# Nanobody variants against a KTSC domain-containing protein

The site on this KTSC domain-containing protein from Gracilibacillus posed a problem of mixed chemistry. Its helices exposed aromatic and aliphatic side chains close to acidic and basic ones, so a binder had to cover a greasy surface while accommodating charges of both signs. The binder examined here was a nanobody (VHH). All structures and outcomes were computed, and the rankings reflect predictions rather than measured affinities.

Target sequence: MEYIQKEKEGACAMLRTTKFDRQLWQLQSFETISYDKDEQLLLIHFLDETTLRFHPVSEDIVFQLILDQNKDSFIECRLKSNYSYAKVI

Starting nanobody: QVQLQESGGGLVQAGGSLRLSCTTSGFTNDDYPLSWFRQAPGEEREFVGAIIVVLDVTYYADSVKGRFTISRDNAKNTFYLQMNSLKTEDTAVYYCAAVGLDHRNLRDMFYWGQGTQVTVSS

Folding the sequences together gives this model.
Amino acid sequence: MEYIQKEKEGACAMLRTTKFDRQLWQLQSFETISYDKDEQLLLIHFLDETTLRFHPVSEDIVFQLILDQNKDSFIECRLKSNYSYAKVI
Amino acid sequence: QVQLQESGGGLVQAGGSLRLSCTTSGFTNDDYPLSWFRQAPGEEREFVGAIIVVLDVTYYADSVKGRFTISRDNAKNTFYLQMNSLKTEDTAVYYCAAVGLDHRNLRDMFYWGQGTQVTVSS
Repeated sequence: MEYIQKEKEGACAMLRTTKFDRQLWQLQSFETISYDKDEQLLLIHFLDETTLRFHPVSEDIVFQLILDQNKDSFIECRLKSNYSYAKVI
Repeated sequence: QVQLQESGGGLVQAGGSLRLSCTTSGFTNDDYPLSWFRQAPGEEREFVGAIIVVLDVTYYADSVKGRFTISRDNAKNTFYLQMNSLKTEDTAVYYCAAVGLDHRNLRDMFYWGQGTQVTVSS
């Protein structure tokens, strides 16, 4: 039943990307995230073209980010304070 | 118009397995959570788990983590709840739900199915 998903997951690990509506979510700093669940790798693509890589980040945290109504604060207060991160070139 | 329909409920012995299905229509965006909830008699609805298909992210309530799995068949507008190692405490009406960003905010706006009964006997 999960043949297509299993083949995608069975290939090299890959980032999956989604874009938030900035006006709807009242976002100030970013609109796009990427996630690789096998590597537990979260990328935040900021509007100034900076990208931060957070690792390891569980699916639970990504789910919470998706539903959080203050995503800018979530990144600054929850992610940066509790997870290792680095700037990506 | 968004519509959700559950199926697959029934009677099962404790320790057994059951798979529920939720068929969706009028809802074509994979960016938002597709969720399962349940309600036992006299209780409020409780969250069971959700999937965000575009990110391949799942999340489960602690009470079902490791026993229940959510998946989606992209070709059929259907997502599933695979329930393993069932306990009598899992007895409830199970609902699928969709959270839509077409309402400007994720403000707990859910479209609900009709529910399907799961009964776990000892």

Numbering is sequential along each chain and follows no antibody scheme. In the starting model, the nanobody's CDR2 reached from the target's Arg16 and Lys37 to the helix bearing Glu59, Phe63 and Ile66. CDR1 met the same helix, and CDR3 lay against target Trp25. Each trial was made from, and compared with, the best design so far, called the parent. Mutations always refer to the binder.

## Trial 1: V57W and L101F

V57W enlarged a CDR2 valine that sat against target Tyr35, Glu59 and Val62, while L101F replaced a CDR3 leucine resting on target Trp25. With both present, the binder's hold was predicted to loosen greatly. No reliable pose emerged. Tryptophan may have been too large for the valine's space, but its effect could not be separated from that of L101F.

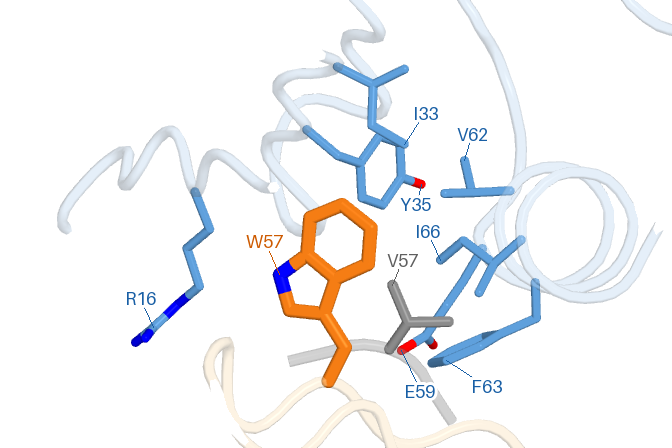
V57W among target Tyr35, Glu59, Val62 and Phe63, with the old side chain in gray, the new one in orange and target residues in blue. In every panel, a dashed line is a polar contact in that particular model; the text follows the consensus of the predictions, so the two can differ.

## Trial 2: T58S

T58S removed a methyl group from a CDR2 threonine whose backbone hydrogen-bonded to target Glu59. With it in place, predicted binding was about the same as for the parent, which was retained. Ser58 made the same bond. A contact through the main chain presumably had little use for the methyl group.

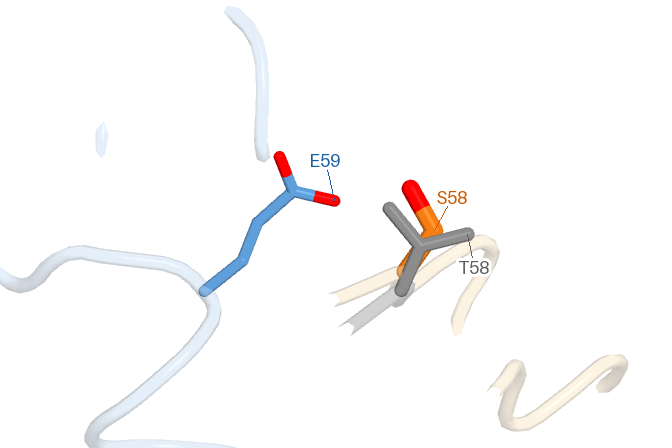
T58S beside target Glu59.

## Trial 3: D56E

D56E lengthened an acidic CDR2 side chain by one carbon. Asp56 had lain against target Arg16 and Lys37, making both a salt bridge and a backbone hydrogen bond to the lysine. The expected effect on affinity was detrimental, and the parent stayed.

Glu56 still touched both residues, but its salt bridge went to Arg16 and the backbone bond disappeared. Charge alone was apparently insufficient: the shorter aspartate may have let side chain and backbone engage Lys37 together.

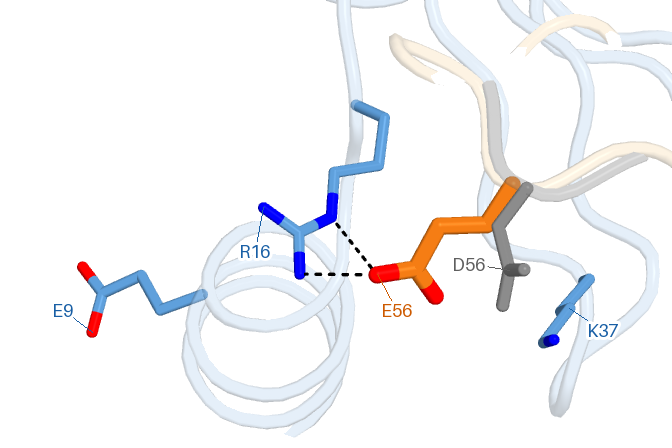
D56E with target Glu9, Arg16 and Lys37.

## Trial 4: D56G and R107L

D56G removed the side chain paired with target Lys37, and R107L replaced a CDR3 arginine that only grazed target Gln69. In the model, this variant engaged the target less strongly than the parent did, and it was set aside. Gly56 kept just the backbone bond to Lys37, while Leu107 found no lasting contact. The lost salt bridge and packing offered the likelier explanation, although R107L could have contributed.

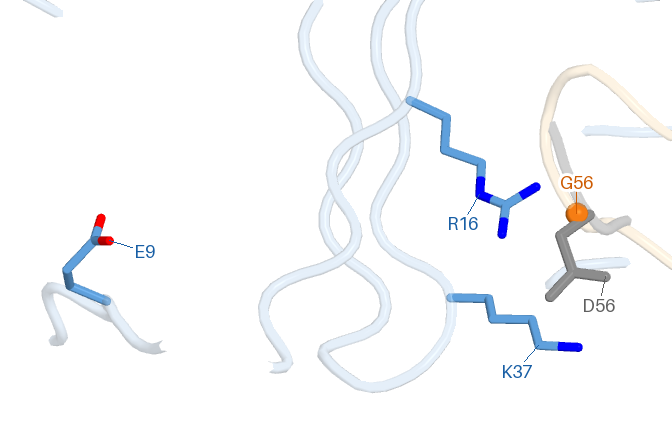
D56G near target Glu9, Arg16 and Lys37.

## Trial 5: D31N and L106F

D31N neutralized a CDR1 aspartate in marginal contact with target Thr18, and L106F put a ring where a CDR3 leucine had met target Trp25. Provided both were present, the binder's hold was predicted to tighten, and this variant became the parent.

Asn31 settled against target Thr18 and hydrogen-bonded to it and to the backbone of Lys19. Phe106 reached target Leu67 as well as Trp25. An amide can donate hydrogen bonds that a carboxylate cannot, and a phenyl ring offers a broader nonpolar face than leucine, so either mutation or both could have helped.

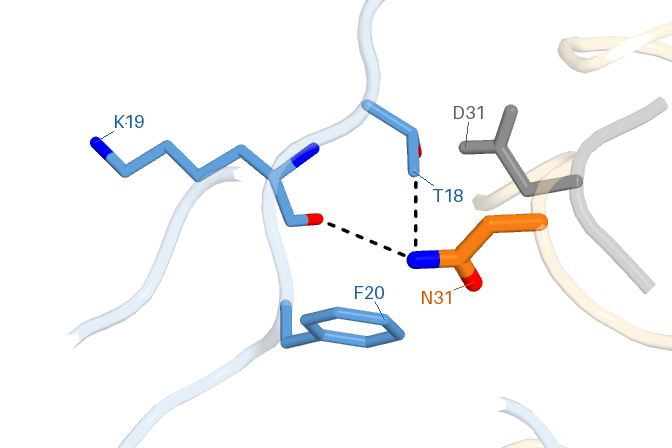
D31N alongside target Thr18, Lys19 and Phe20.

## Trial 6: V54Q and Y59W

In CDR2, V54Q replaced a valine touching target Thr18, and Y59W enlarged a tyrosine lying on target Asp60 and Phe63. With the pair in place, computed binding was weaker than for the parent, and neither was kept. Both new residues had the same partners as the old ones, so the contacts did not explain the decline.

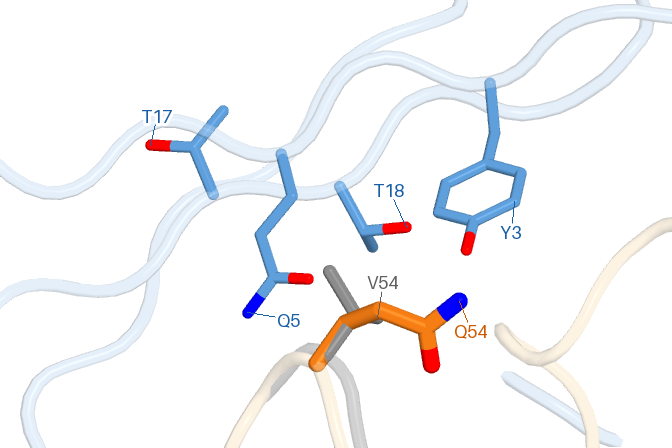
V54Q with target Tyr3, Gln5, Thr17 and Thr18.

## Trial 7: L55Y

L55Y exchanged the CDR2 leucine nestled against target Arg16, Thr18 and Ile66 for tyrosine. The predicted effect on affinity was severely detrimental, and leucine remained. The variant could not be placed on the target with confidence. This suggested a close fit around Leu55 that a longer, rigid ring with a polar tip could not reproduce.

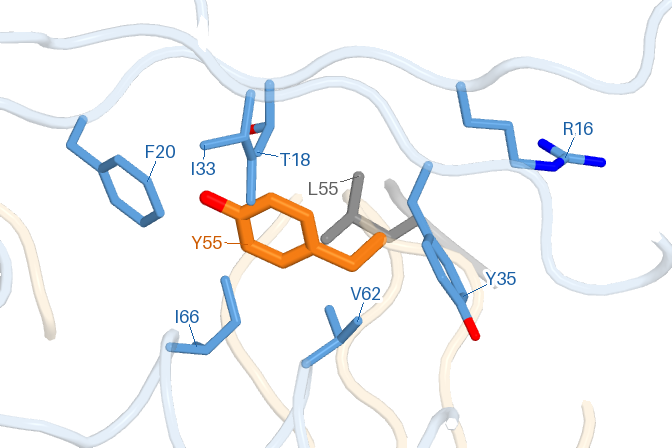
L55Y overlaid on the parent's pose, near target Arg16, Thr18, Ile33 and Ile66.

## Trial 8: N31D and D56W

N31D reverted the asparagine bonded to target Thr18 and Lys19, while D56W put an indole in place of the aspartate that engaged target Arg16 and Lys37. The variant was predicted to engage the target far less strongly than the parent did, and was dropped.

Asp31 merely brushed target Met1, and Trp56 leaned on Arg16 with no link to Lys37. Losing polar contacts in two loops at once probably accounted for the size of the fall.

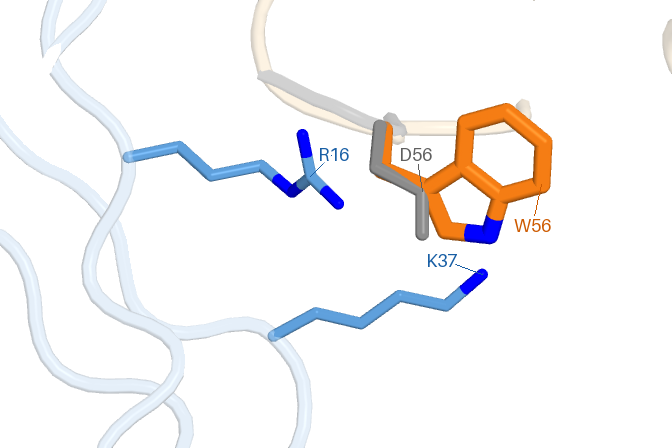
D56W beside target Arg16 and Lys37.

## Trial 9: F106S

F106S swapped the CDR3 ring spanning target Trp25 and Leu67 for a small polar side chain. With serine present, the modelled hold loosened, so phenylalanine stayed. Ser106 made no persistent contact, and a contact gained between framework Phe47 and target Phe63 did not make up for it. This single mutation supported a role for nonpolar bulk at position 106.

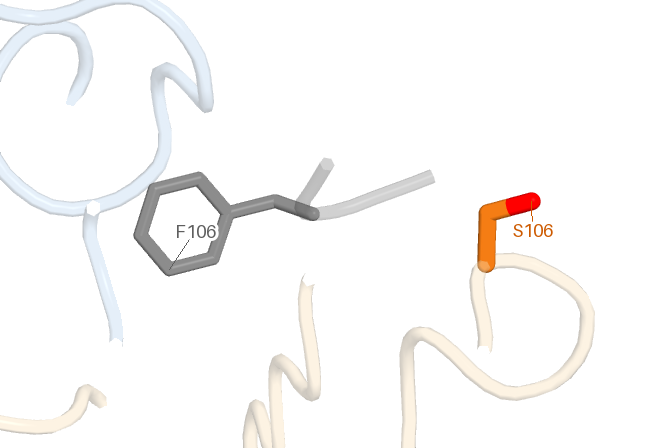
F106S, with the parent superimposed on the variant's pose.

## Trial 10: V57H

V57H introduced an imidazole where valine had fitted against target Tyr35, Glu59 and Val62. With it in place, predicted binding was much weaker than for the parent, which was retained. There was no dependable pose to inspect. Together with the earlier variant containing V57W, the result suggested that this spot suited a compact aliphatic group better than a ring.

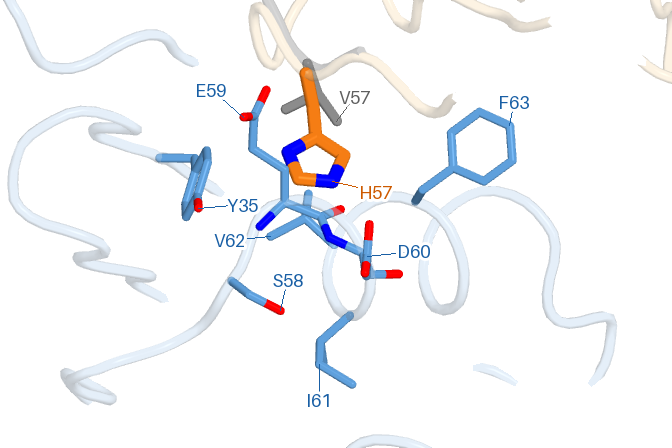
V57H overlaid on the parent's pose, among target Tyr35, Glu59, Val62 and Phe63.

## Trial 11: L55E and F106Y

L55E placed a charge where leucine had touched target Arg16, Thr18 and Ile66, and F106Y added a hydroxyl to the ring on target Trp25 and Leu67. The computed effect on affinity was strongly detrimental, and both were discarded.

The binder's placement became uncertain. Stripping water from a carboxylate near Ile66 may have cost more than any attraction to Arg16 returned, although the hydroxyl's share of the loss was unknown.

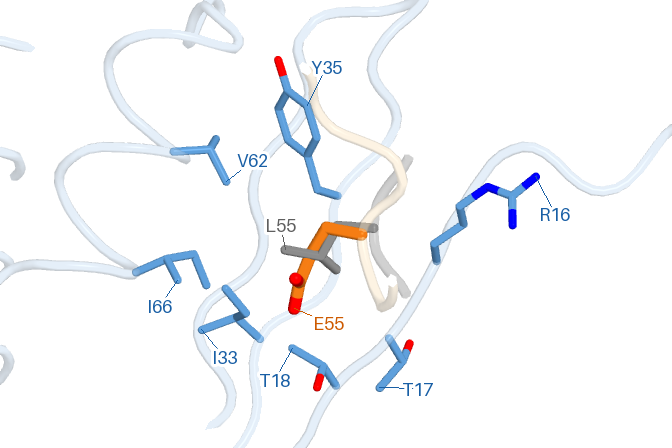
L55E overlaid on the parent's pose, with target Arg16, Thr18, Tyr35 and Ile66.

## Trial 12: A50F

A50F greatly enlarged a CDR2 alanine that abutted target Phe63. The modelled variant engaged the target less strongly than the parent did, and alanine was kept.

Phe50 still met Phe63, but the binder shifted. Its Val99 picked up target Leu67, while its Leu55 left target Ile66 and its Asn31 lost both the packing against target Thr18 and the bond to the Lys19 backbone. The added ring seemed to push the binder off its earlier seat.

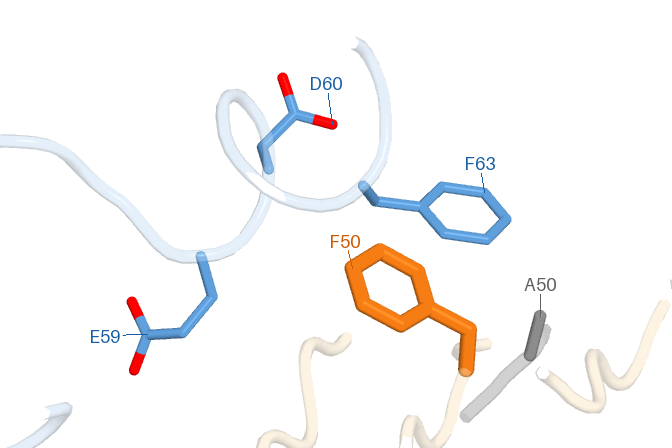
A50F with target Glu59, Asp60 and Phe63.

## Trial 13: P33I

P33I replaced a CDR1 proline that rested on target Phe63 and Leu67. Provided isoleucine was present, the binder's hold was predicted to tighten markedly, and the variant became the parent.

The contacts did not explain the gain. Ile33 only skimmed target Ile66 and Leu67, and binder Asn31 gave up its packing against target Thr18 and its bond to the Lys19 backbone. Replacing proline frees the backbone and restores an amide hydrogen, which might have helped neighboring loops settle, but that remained conjecture.

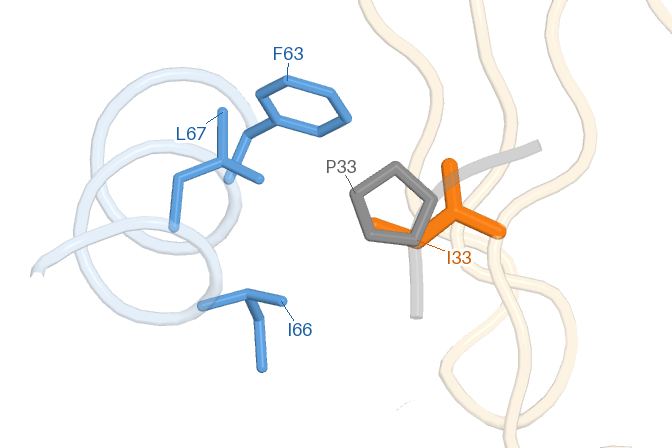
P33I near target Phe63, Ile66 and Leu67.

## Trial 14: V54S and L101W

V54S put a hydroxyl where valine had met target Thr18, and L101W enlarged a CDR3 leucine now in only light contact with target Thr18, Trp25 and Ile66. With both in place, predicted binding was far weaker than for the parent, and neither was carried forward.

Ser54 hydrogen-bonded to Thr18. Trp101 pressed against target Thr18, Phe20 and Ile66 and made a backbone hydrogen bond to Trp25, while binder Asp56 lost its packing against target Lys37. The indole may have strained the neighboring fit, but these contacts did not readily account for so large a loss.

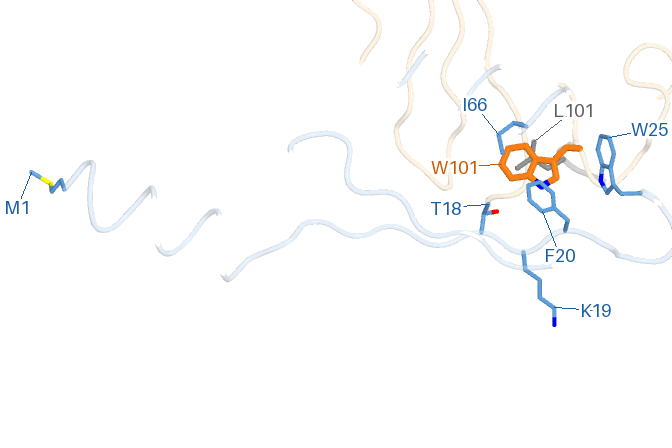
L101W among target Thr18, Phe20, Trp25 and Ile66.

## Trial 15: D56G and F106L

D56G removed the carboxylate beside target Arg16 and Lys37, and F106L returned the residue covering target Trp25 and Leu67 to leucine. The expected effect on affinity was detrimental, leaving the parent unchanged. Gly56 again preserved only the backbone bond to Lys37, and Leu106 had no stable partner. Both losses plausibly mattered, in unknown proportion.

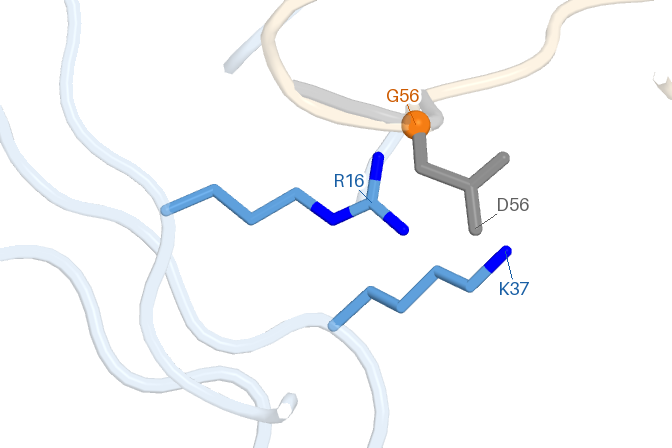
D56G next to target Arg16 and Lys37.

## Trial 16: D56P and Y59F

D56P put proline at the position bonded to target Lys37, and Y59F took the hydroxyl off the ring against target Asp60 and Phe63. This variant was computed to engage the target much less strongly than the parent did, and was set aside.

No trustworthy pose was obtained. Proline cannot form a salt bridge and restricts the backbone, which made it the more likely cause, but Y59F was not tested alone.

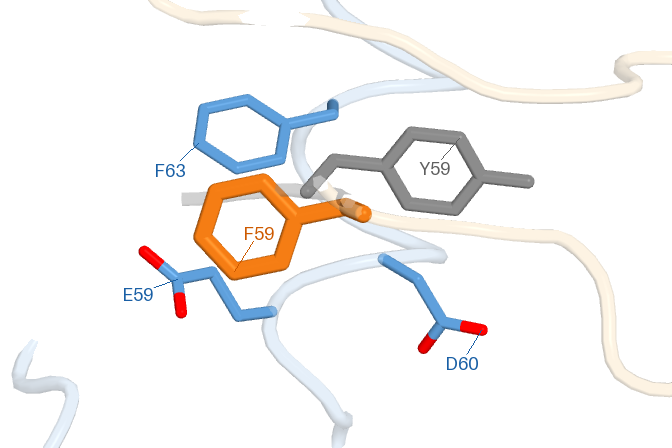
Y59F with target Glu59, Asp60 and Phe63.

## Trial 17: L55Q

L55Q substituted a polar amide for the leucine that now contacted target Arg16, Thr17, Thr18 and Ile66. With glutamine present, the predicted hold loosened sharply, and the parent stood. The binder adopted a different pose, in which Gln55 scarcely reached Arg16 and Thr17. Because glutamine is close to leucine in size, the result pointed to a need for leucine's nonpolar character and branched shape.

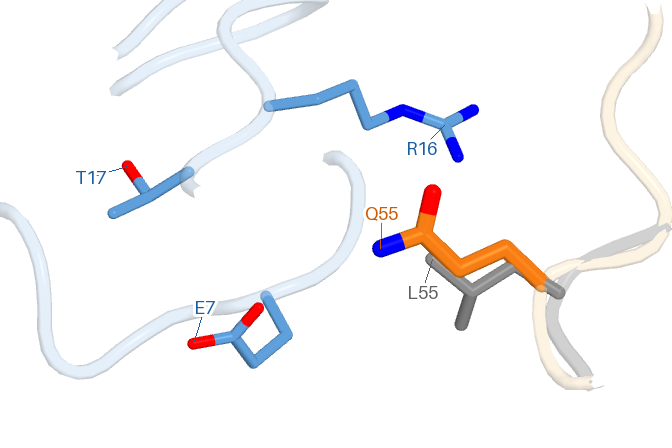
L55Q near target Glu7, Arg16 and Thr17, with the parent superimposed on the variant's pose.

## Trial 18: R104K

R104K exchanged one positive CDR3 side chain for another. Arg104 had lain along target Leu24 and Trp25 and hydrogen-bonded to the backbones of Leu24 and Gln69, with further bonding to Gln69. With lysine in place, predicted binding was about the same as for the parent, so arginine stayed.

Lys104 kept the Leu24 bond and the packing against Leu24 and Trp25, but touched Gln69 without bonding to it. A long, positive side chain apparently sufficed, and the Gln69 bonds seemed to add little.

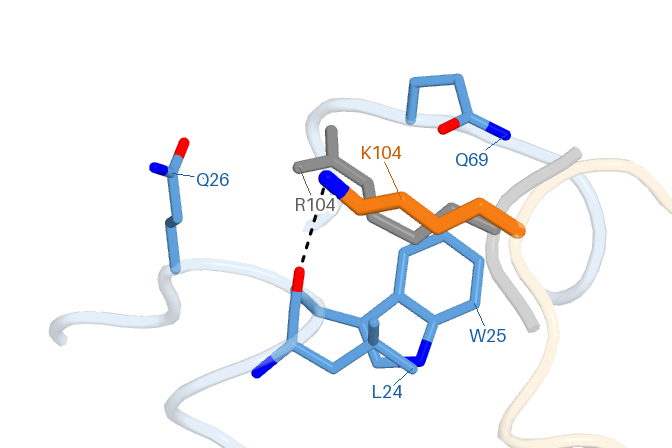
R104K among target Leu24, Trp25, Gln26 and Gln69.

## Trial 19: N31H and L55T

N31H replaced the CDR1 asparagine hydrogen-bonded to target Thr18, and L55T shortened the side chain lying between the target's Arg16–Thr18 strand and Ile66. The predicted effect on affinity was heavily detrimental, and neither mutation was kept.

The model gave no credible placement. A shorter, more polar threonine probably could not fill the leucine's space, in keeping with the other replacements at position 55, though histidine may have added to the loss.

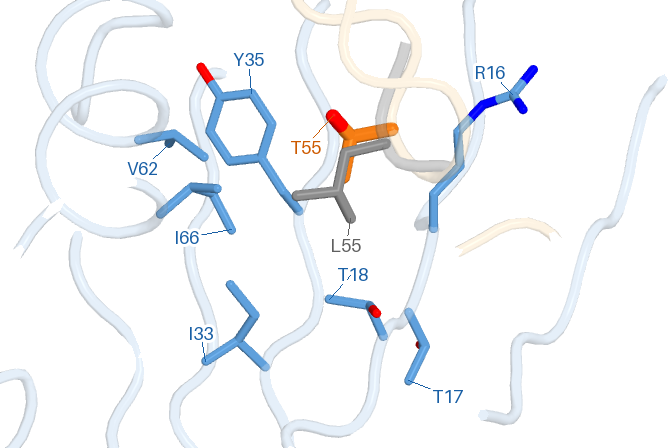
L55T overlaid on the parent's pose, beside target Arg16, Thr17, Thr18 and Ile66.

## The highest-ranked design

The best design was the trial 13 variant, carrying D31N, P33I and L106F. Its predicted binding was far stronger than that of the starting nanobody, and its interface was modelled with confidence.

Final sequence: QVQLQESGGGLVQAGGSLRLSCTTSGFTNDNYILSWFRQAPGEEREFVGAIIVVLDVTYYADSVKGRFTISRDNAKNTFYLQMNSLKTEDTAVYYCAAVGLDHRNFRDMFYWGQGTQVTVSS

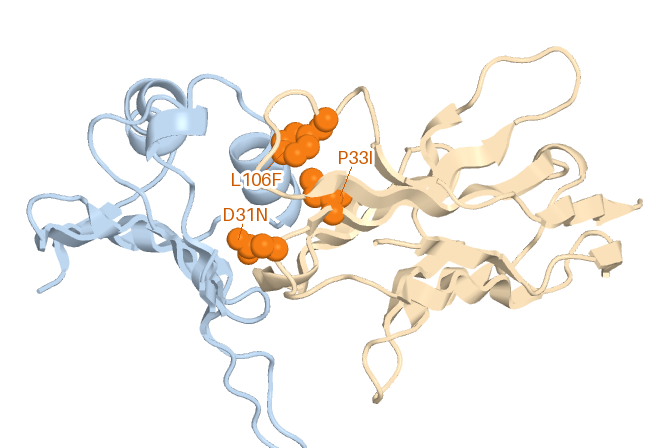
The final complex, with the target in pale blue, the binder in pale orange and the side chains changed by D31N, P33I and L106F as orange spheres.

## What this target wants from a binder

The predictions favored a closely fitted CDR2 as the core of the interface. Binder Leu55 supplied a branched nonpolar group between the target's Arg16–Thr18 strand and Ile66, and Val57 a compact one against target Tyr35, Glu59, Val62 and Phe63. Between them, Asp56 offered a short acid to target Lys37. Every variant that altered one of these three ranked lower. Binder Ala50, Ile52 and Tyr59 covered target Phe63, although Ile52 was never varied and Tyr59 was changed only in pairs.

Outside CDR2, the predictions favored isoleucine over proline at binder position 33, the one gain traceable to a single mutation. They also favored phenylalanine at 106, across target Trp25 and Leu67. Asparagine at 31 provided a hydrogen bond to target Thr18, but its own benefit was never isolated. Serine at 58 and lysine at 104 were tolerated, probably because they preserved the contacts that mattered.

The changes to avoid, on these predictions, were rings at binder positions 50, 55 and 57, polar replacements at 55, a small polar residue at 106, and lengthening or removing the acid at 56. Extra contacts were an unreliable guide to predicted affinity, and keeping the size and chemistry of the CDR2 core appeared to matter more.